Side-chain requirements of a nanobody interface with fibronectin type-III domain containing protein 3a

An exposed β-strand poses a mixed chemical problem. Its backbone offers hydrogen bonds only to a partner in the proper register, and the side chains around it may call for quite different neighbours. At this site on fibronectin type-III domain containing protein 3a, aromatic and aliphatic groups lie among amides and positive charges. A binder must cover the former without stripping the latter of water and offering nothing in return.

The target sequence: GSSGSSGVVEFTTCPDKPGIPVKPSVKGKIHSHSFKITWDPPKDNGGATINKYVVEMAEGSNGNKWEMIYSGATREHLCDRLNPGCFYRLRVYCISDGGQSAVSESLLVQTPAVSGPSSG

The starting design, a 123-residue nanobody: QVQLVETGGGLVQAGGSLRLSCAASGSISSINLMGWFRQAPGKEREFVATINARGGSTYYADSVKGRFTISRDNGKNMVYLQMHSLKPEDTAIYYCAASINYVIDTDSAYDYWGQGTQVTVSS

Computed backbone of the complex, before any changes:
Amino acid sequence: GSSGSSGVVEFTTCPDKPGIPVKPSVKGKIHSHSFKITWDPPKDNGGATINKYVVEMAEGSNGNKWEMIYSGATREHLCDRLNPGCFYRLRVYCISDGGQSAVSESLLVQTPAVSGPSSG
Amino acid sequence: QVQLVETGGGLVQAGGSLRLSCAASGSISSINLMGWFRQAPGKEREFVATINARGGSTYYADSVKGRFTISRDNGKNMVYLQMHSLKPEDTAIYYCAASINYVIDTDSAYDYWGQGTQVTVSS
């Protein structure tokens, strides 16, 4: 004879919010009015695909007036229309179906001064 | 090629002062930033202070602001870190670093490094 029945319980896990992205890095040369940054996905995505990244920038070496300058799926951004000789802080966070990560450590960059008048 | 040599480390009691020096040699005209990082036992290397070689502007980590001062000589081949009000948590190997770029507080963006000098702050 044959018999047998078994219950197999299927269950799914809800995704957690993603981990913090690593501090952004500069890609290429820093110009007086612009520079490009890149960043990596977080080490732990919380079990869900990252939907987008948000980059915030604050002017000043101790600046804390964070403004969003990028929101999108790609992991690079050209920061432009900047002032020469100035400090800029950059940070990134990401968003998945599991929620929003905390912000990364900030990157601090100083744009070079424009060529001033050559003085002897 | 740029070579950096730190001096001035040692043992000091909490509340004391110490001055670190970094002598730079080689192709130093290409350097835009010079600074100090430190690494405590069991911790990752962290930013301390930097000075812009062209304009002399400075930036400090929050943990040392008000206590440490970075400076350079007129020839731009010596950089100093004056440390006051030292705490045991300042105990670390201090590294002089130099960069041909303008990224301030990220150690991987610095191109040249010294061998380090030990600072030990006893309680």

Numbering runs sequentially along each chain and follows no antibody scheme. All structures here are computed, and every outcome is an assessment of the modelled interface rather than a measurement.

The target's strands contribute Phe87, Arg89 and Leu107 to Gln110, and its loops contribute Lys23, Val26, Ile30, Ser61, Asn62, Ser106 and Pro112. The nanobody approaches mainly through its CDR2 and CDR3 loops. Swaps are always in the nanobody, and each variant is compared with the baseline, the best design up to that point.

Variant 1. Ala53→Thr alters a CDR2 residue with no steady target contact, while Thr106→Tyr replaces a CDR3 hydrogen-bond partner of target Lys23. The pair is predicted to weaken binding greatly. No reliable pose emerges. A phenol ring may not fit where the short threonine meets the lysine, although the swaps cannot be separated.

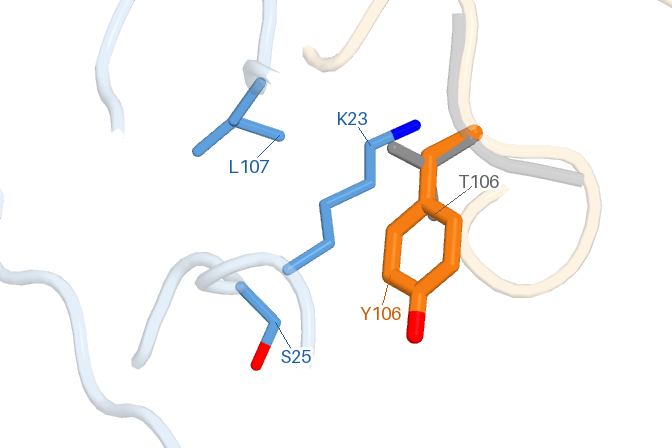
Thr106→Tyr near target Lys23, Ser25 and Leu107, with the old side chain gray, the new one orange and target residues blue, as in all close-ups. Dashes in these pictures mark polar contacts in a single prediction; only those that persist from model to model count as bonds in the text.

Variant 2. Ile104→Ala and Thr106→Pro both fall in CDR3. The isoleucine rests against target Phe87, Leu108 and Val109 and pairs its backbone with Leu108; the threonine bonds to target Lys23. The result is a large predicted loss, with no dependable placement. Alanine gives up hydrophobic surface, and proline removes a hydroxyl and constrains the backbone, so either could be responsible.

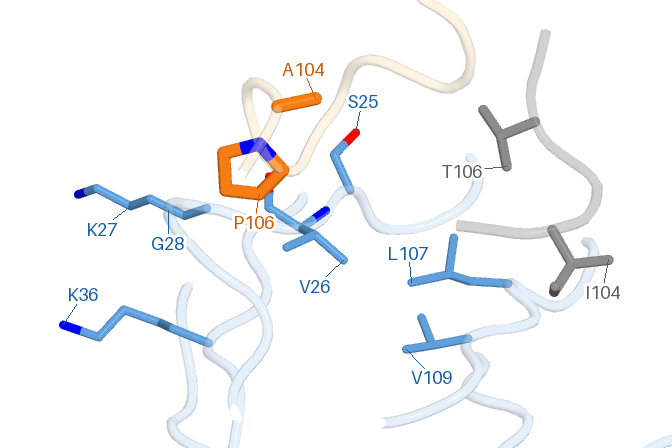
Ile104→Ala and Thr106→Pro, overlaid on the earlier pose, with target Val26, Leu107 and Val109 among the residues drawn.

Variant 3. Ile104→Thr changes the same hydrophobic contact, and Asp105→Glu lengthens its neighbour. The aspartate forms a salt bridge and a backbone hydrogen bond with target Lys23, and both lies against target Leu108 and bonds to its backbone. This variant scores far below the baseline and cannot be placed with confidence. Threonine keeps the branching but brings a hydroxyl to a nonpolar patch, a plausible cost.

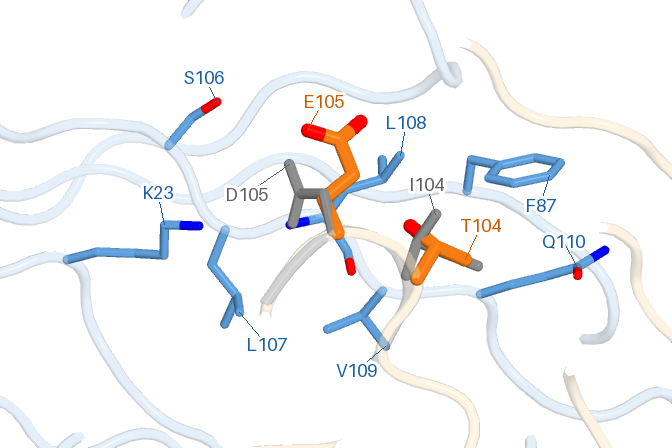
Ile104→Thr and Asp105→Glu, overlaid on the earlier pose, near target Lys23, Phe87, Leu108 and Val109.

Variant 4. Asn101→Arg and Tyr102→Phe alter CDR3 residues that both touch target Ile30. The tyrosine also contacts target Gln110 and Pro112 and forms a backbone-to-backbone hydrogen bond with Gln110. Together the swaps are predicted to be very harmful, and the pose is uncertain. Phenylalanine keeps the ring, so a long cation beside Ile30 seems the likelier difficulty.

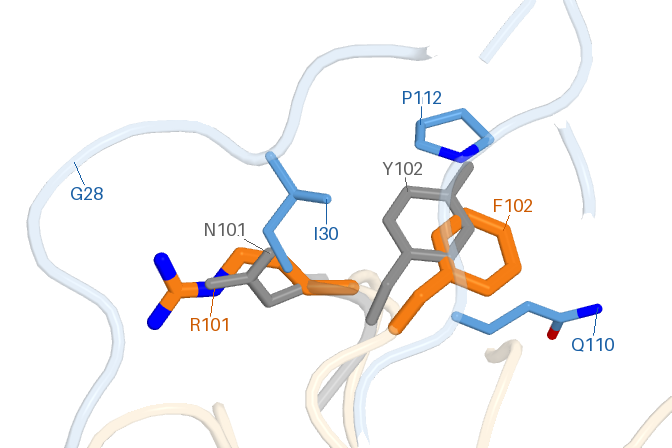
Asn101→Arg and Tyr102→Phe beside target Gly28, Ile30, Gln110 and Pro112.

Variant 5. Asn52→Thr replaces a CDR2 amide that hydrogen-bonds to target Gln110, and Asn101→Tyr enlarges the residue against target Ile30. The design badly underperforms in silico, with no trustworthy complex. Threonine may fall short of the glutamine, or the ring may crowd the target's loop.

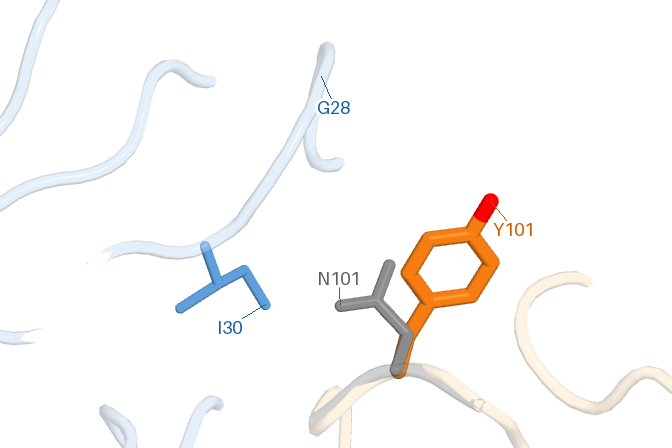
Asn101→Tyr, overlaid on the earlier pose, next to target Gly28 and Ile30.

Variant 6. Ser57→Thr adds a methyl group to a CDR2 residue that touches target Phe87 and hydrogen-bonds to target Gln110. Asp105→Ile replaces the acid paired with target Lys23. A large predicted loss follows, and the docking is unresolved. Isoleucine cannot form a salt bridge, and branching at 57 may be awkward as well.

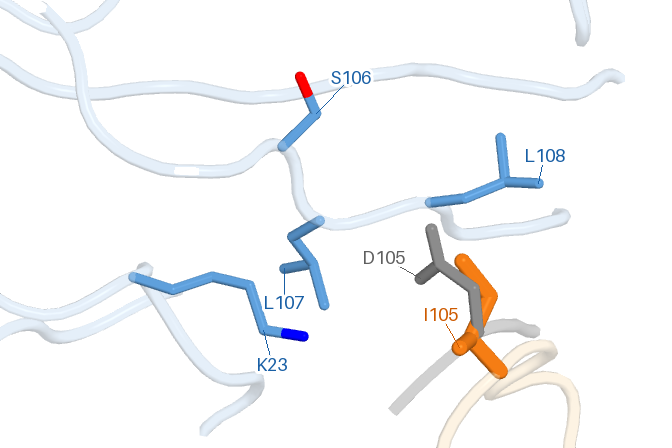
Asp105→Ile among target Lys23, Ser106, Leu107 and Leu108.

Variant 7. Tyr59→Ser removes a CDR2 ring lying against target Ser61 and Leu108, and Asn101→Gln extends the amide at target Ile30. The pair is predicted to strengthen binding and becomes the baseline. Ser59 only grazes target Ser61, Phe87 and Leu108, while Gln101 brushes target Gly28. These sparser contacts do not explain the gain, though a smaller residue at 59 might let CDR2 settle more comfortably.

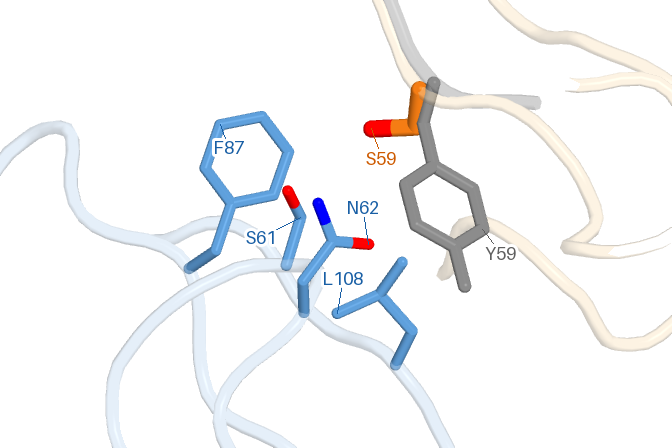
Tyr59→Ser with target Ser61, Asn62, Phe87 and Leu108.

Variant 8. Ser59→Ala removes the hydroxyl from that lightly touching serine, and Asp105→Glu again lengthens the acid at target Lys23 and Leu108. The variant scores above the baseline, and both swaps are carried forward. Ala59 now rests on target Phe87. Glu105 stays against Leu108 but trades the aspartate's polar contacts for a salt bridge to target Arg89. A methyl suits an aromatic neighbour, and the longer acid reaches a different cation; either may help. Since glutamate is acceptable here, Thr104 becomes the stronger suspect in variant 3.

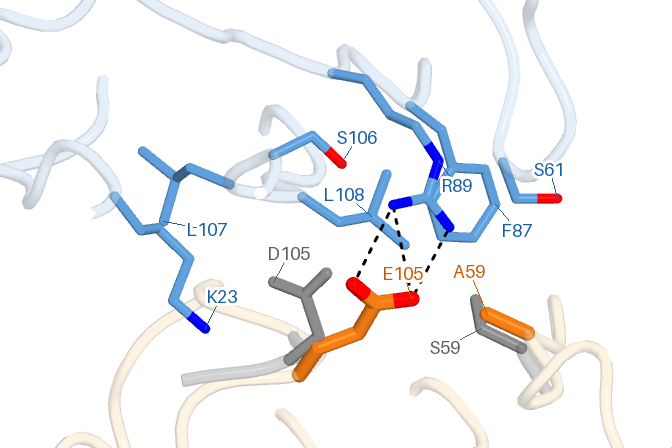
Ser59→Ala and Asp105→Glu, with target Lys23, Phe87, Arg89 and Leu108 among the residues drawn.

Variant 9. Thr58→Gln changes a CDR2 residue that skims target Phe87, and Tyr102→Phe removes the hydroxyl from the ring at target Ile30, Gln110 and Pro112. The pair is predicted to be harmless but brings no clear gain, so the baseline stands. Both positions keep their contacts, and the binder's Thr106 now leans on target Lys23. The tyrosine hydroxyl appears dispensable, which points further toward Arg101 in variant 4.

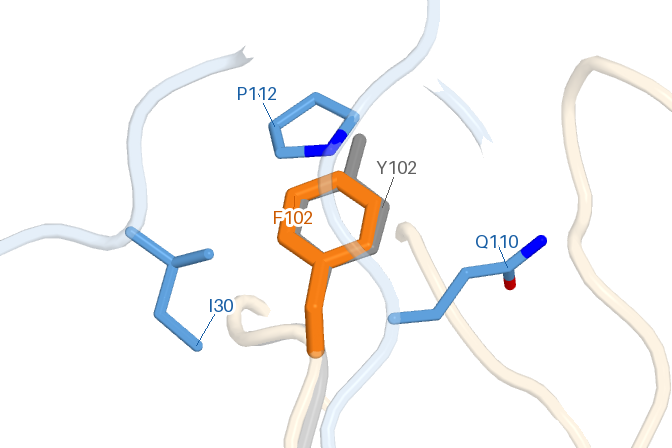
Tyr102→Phe against target Ile30, Gln110 and Pro112.

Variant 10. Leu33→Phe enlarges a CDR1 residue in marginal contact with target Gln110, while Ser57→Gln enlarges the serine that meets target Phe87 and Gln110. Binding is predicted to weaken sharply, and no convincing pose is found. Both swaps add bulk around the same target glutamine, which may leave too little room.

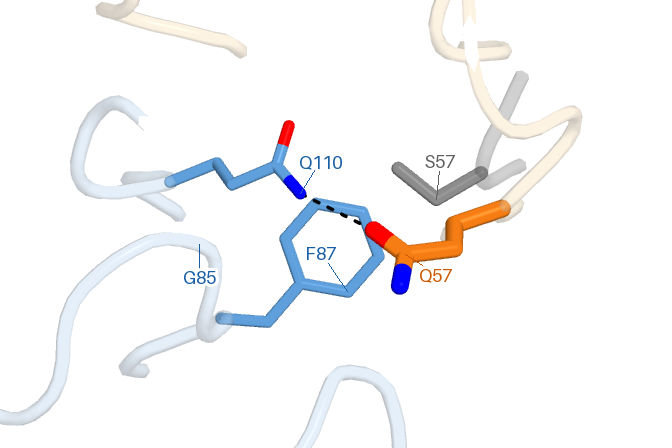
Ser57→Gln near target Gly85, Phe87 and Gln110.

Variant 11. Ala59→Met lengthens the side chain on target Phe87, and Tyr102→Glu replaces the ring at target Ile30, Gln110 and Pro112. The variant falls far below the baseline in score, without a credible pose. Position 59 has already accommodated tyrosine, so size alone is a weak explanation. A carboxylate between nonpolar groups at 102 is the more likely cost.

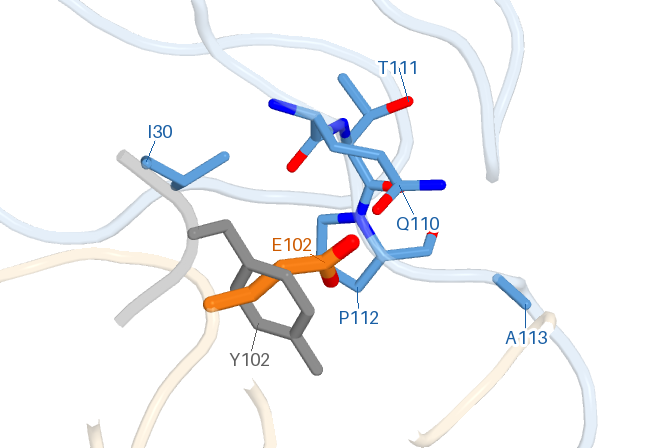
Tyr102→Glu, overlaid on the earlier pose, beside target Ile30 and Gln110 to Ala113.

Variant 12. Arg54→Ser changes a CDR2 residue with no persistent target contact, and Ile104→Val shortens the side chain on target Phe87, Leu108 and Val109. The predicted loss is large. Val104 nevertheless keeps those partners and the backbone pairing, and Ser54 makes no steady contact, but the binder's Asn52 loses its hydrogen bond to target Gln110. Valine may fill the patch less well, or the swap at 54 may shift CDR2.

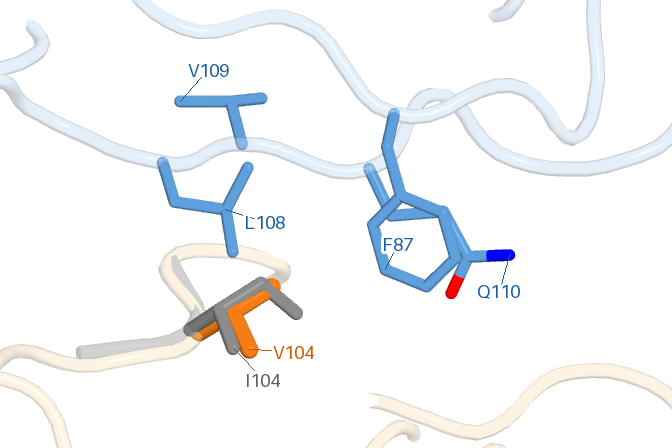
Ile104→Val with target Phe87, Leu108, Val109 and Gln110.

Variant 13. Ala53→Val and Gln101→Asn alter residues that have no steady target contact in the current baseline, the latter restoring the starting amide. The pair outperforms the baseline in silico and replaces it. Val53 still makes no lasting contact, and Asn101 only brushes target Ile30. Elsewhere, the binder's Asn52 now packs against target Gln110 and its Thr106 against target Lys23. The benefit may be indirect, through loop shape, and neither swap can be credited alone.

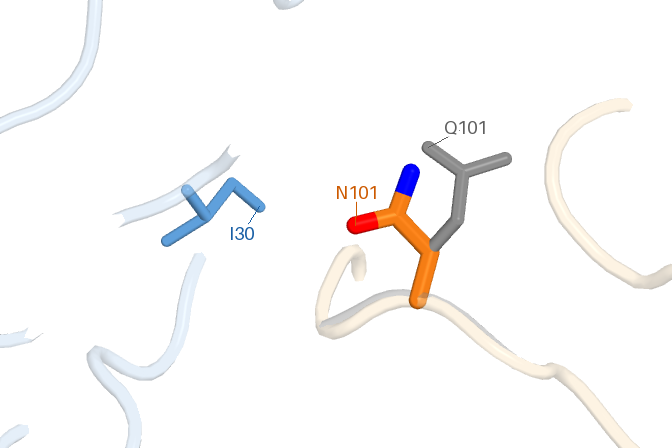
Gln101→Asn beside target Ile30.

Variant 14. Ile104→Arg puts a charge on the residue covering target Phe87, Leu108 and Val109, and Glu105→Asp shortens the acid paired with target Arg89. The combination is predicted to be severely harmful, and the nanobody has no well-defined placement. Aspartate serves in the starting design, so arginine on the hydrophobic patch is the more probable cause.

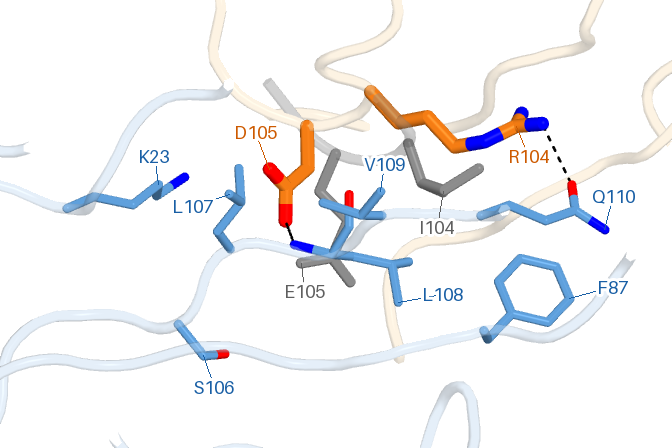
Ile104→Arg and Glu105→Asp near target Lys23, Phe87, Leu108 and Val109.

Variant 15. Ser57→Gly removes the side chain contacting target Phe87 and Gln110, and Tyr102→Phe alters the residue now engaging target Gln110 and Pro112. The variant scores about level with the baseline, which is retained. Phe102 keeps its contacts and Gly57 makes only glancing ones, but the backbone of the binder's Gly56 gains a hydrogen bond to Gln110. That bond may compensate for the missing hydroxyl at 57.

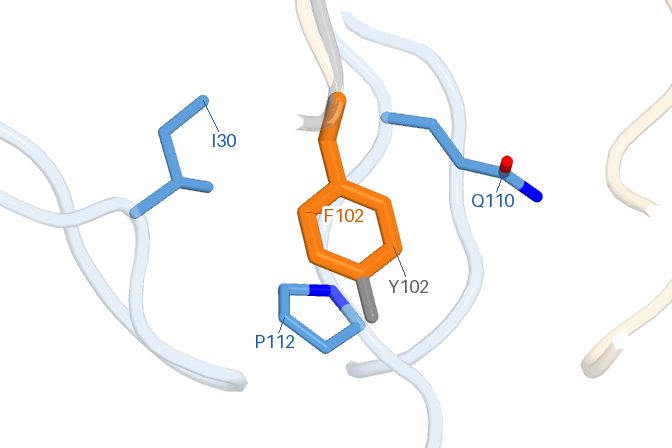
Tyr102→Phe with target Ile30, Gln110 and Pro112.

Variant 16. Tyr102→Phe, at target Gln110 and Pro112, is combined with Glu105→Asp, at target Arg89 and Leu108. Predicted binding is essentially unchanged, and neither swap is kept. Phe102 holds its contacts and adds target Ile30, while Asp105 recovers the original interactions with target Lys23 and Leu108. The binder's Asn52 and Thr106 lose their recently gained packing. Either acid can apparently find a cation, which further implicates Arg104 in variant 14.

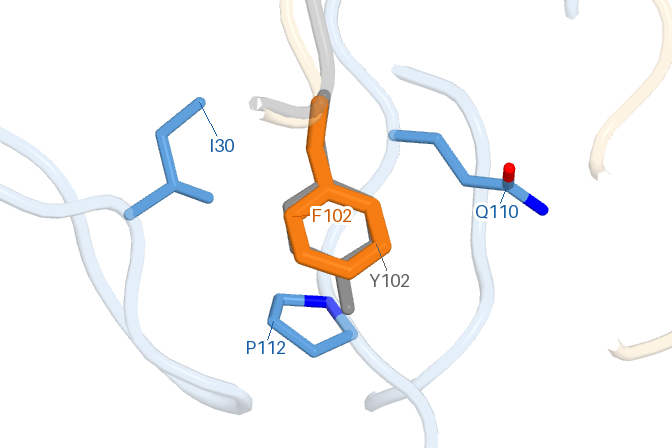
Tyr102→Phe alongside target Ile30, Gln110 and Pro112.

Variant 17. Thr58→Trp enlarges the residue skimming target Phe87, and Glu105→Trp replaces the acid at target Arg89 and Leu108. The outcome is a heavy predicted loss, with no reliable complex. As in variant 6, the negative charge at 105 is gone, although the bulk of either indole could also interfere.

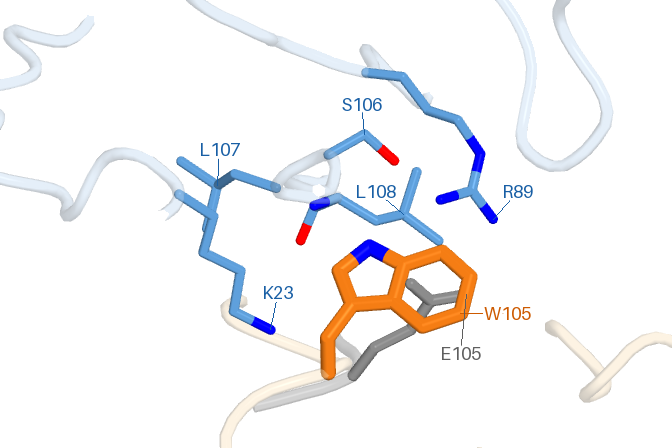
Glu105→Trp, overlaid on the earlier pose, near target Lys23, Arg89 and Leu108.

The best design overall is variant 13, which differs from the start by Ala53→Val, Tyr59→Ala and Asp105→Glu. It scores far above the starting design, and its interface is predicted with confidence.

The final sequence: QVQLVETGGGLVQAGGSLRLSCAASGSISSINLMGWFRQAPGKEREFVATINVRGGSTAYADSVKGRFTISRDNGKNMVYLQMHSLKPEDTAIYYCAASINYVIETDSAYDYWGQGTQVTVSS

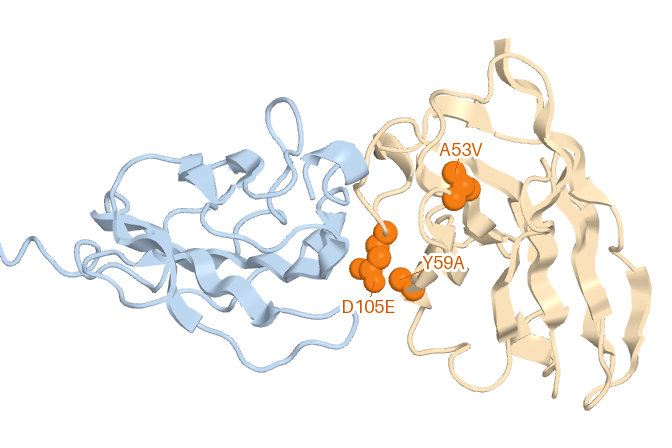
The final complex, with the target pale blue, the binder pale orange and side chains that differ from the start shown as orange spheres.

Because every variant combines swaps, the preferences of single positions remain inferences. The predictions favor a CDR3 that runs along the target strand, with the backbones of binder residues 102 and 104 paired to target Gln110 and Leu108. They favor isoleucine at 104 over target Phe87, Leu108 and Val109, since every variant replacing it fares far worse. Position 102 takes either aromatic ring tested against target Pro112, and 105 takes an acid, glutamate for target Arg89 or aspartate for target Lys23. The binder's Val103 on target Val26 and its framework Lys65 at target Asn62 persist but are untested.

Around this core, the predictions favor compact side chains on the binder: Asn52 and a serine or glycine at 57 near target Gln110, Ala59 on target Phe87, an amide at 101 and Thr106 at target Lys23. They argue against shortening or adding polarity at 104, placing a charge at 102, removing the acid at 105, and adding bulk at 57, 101 or 106.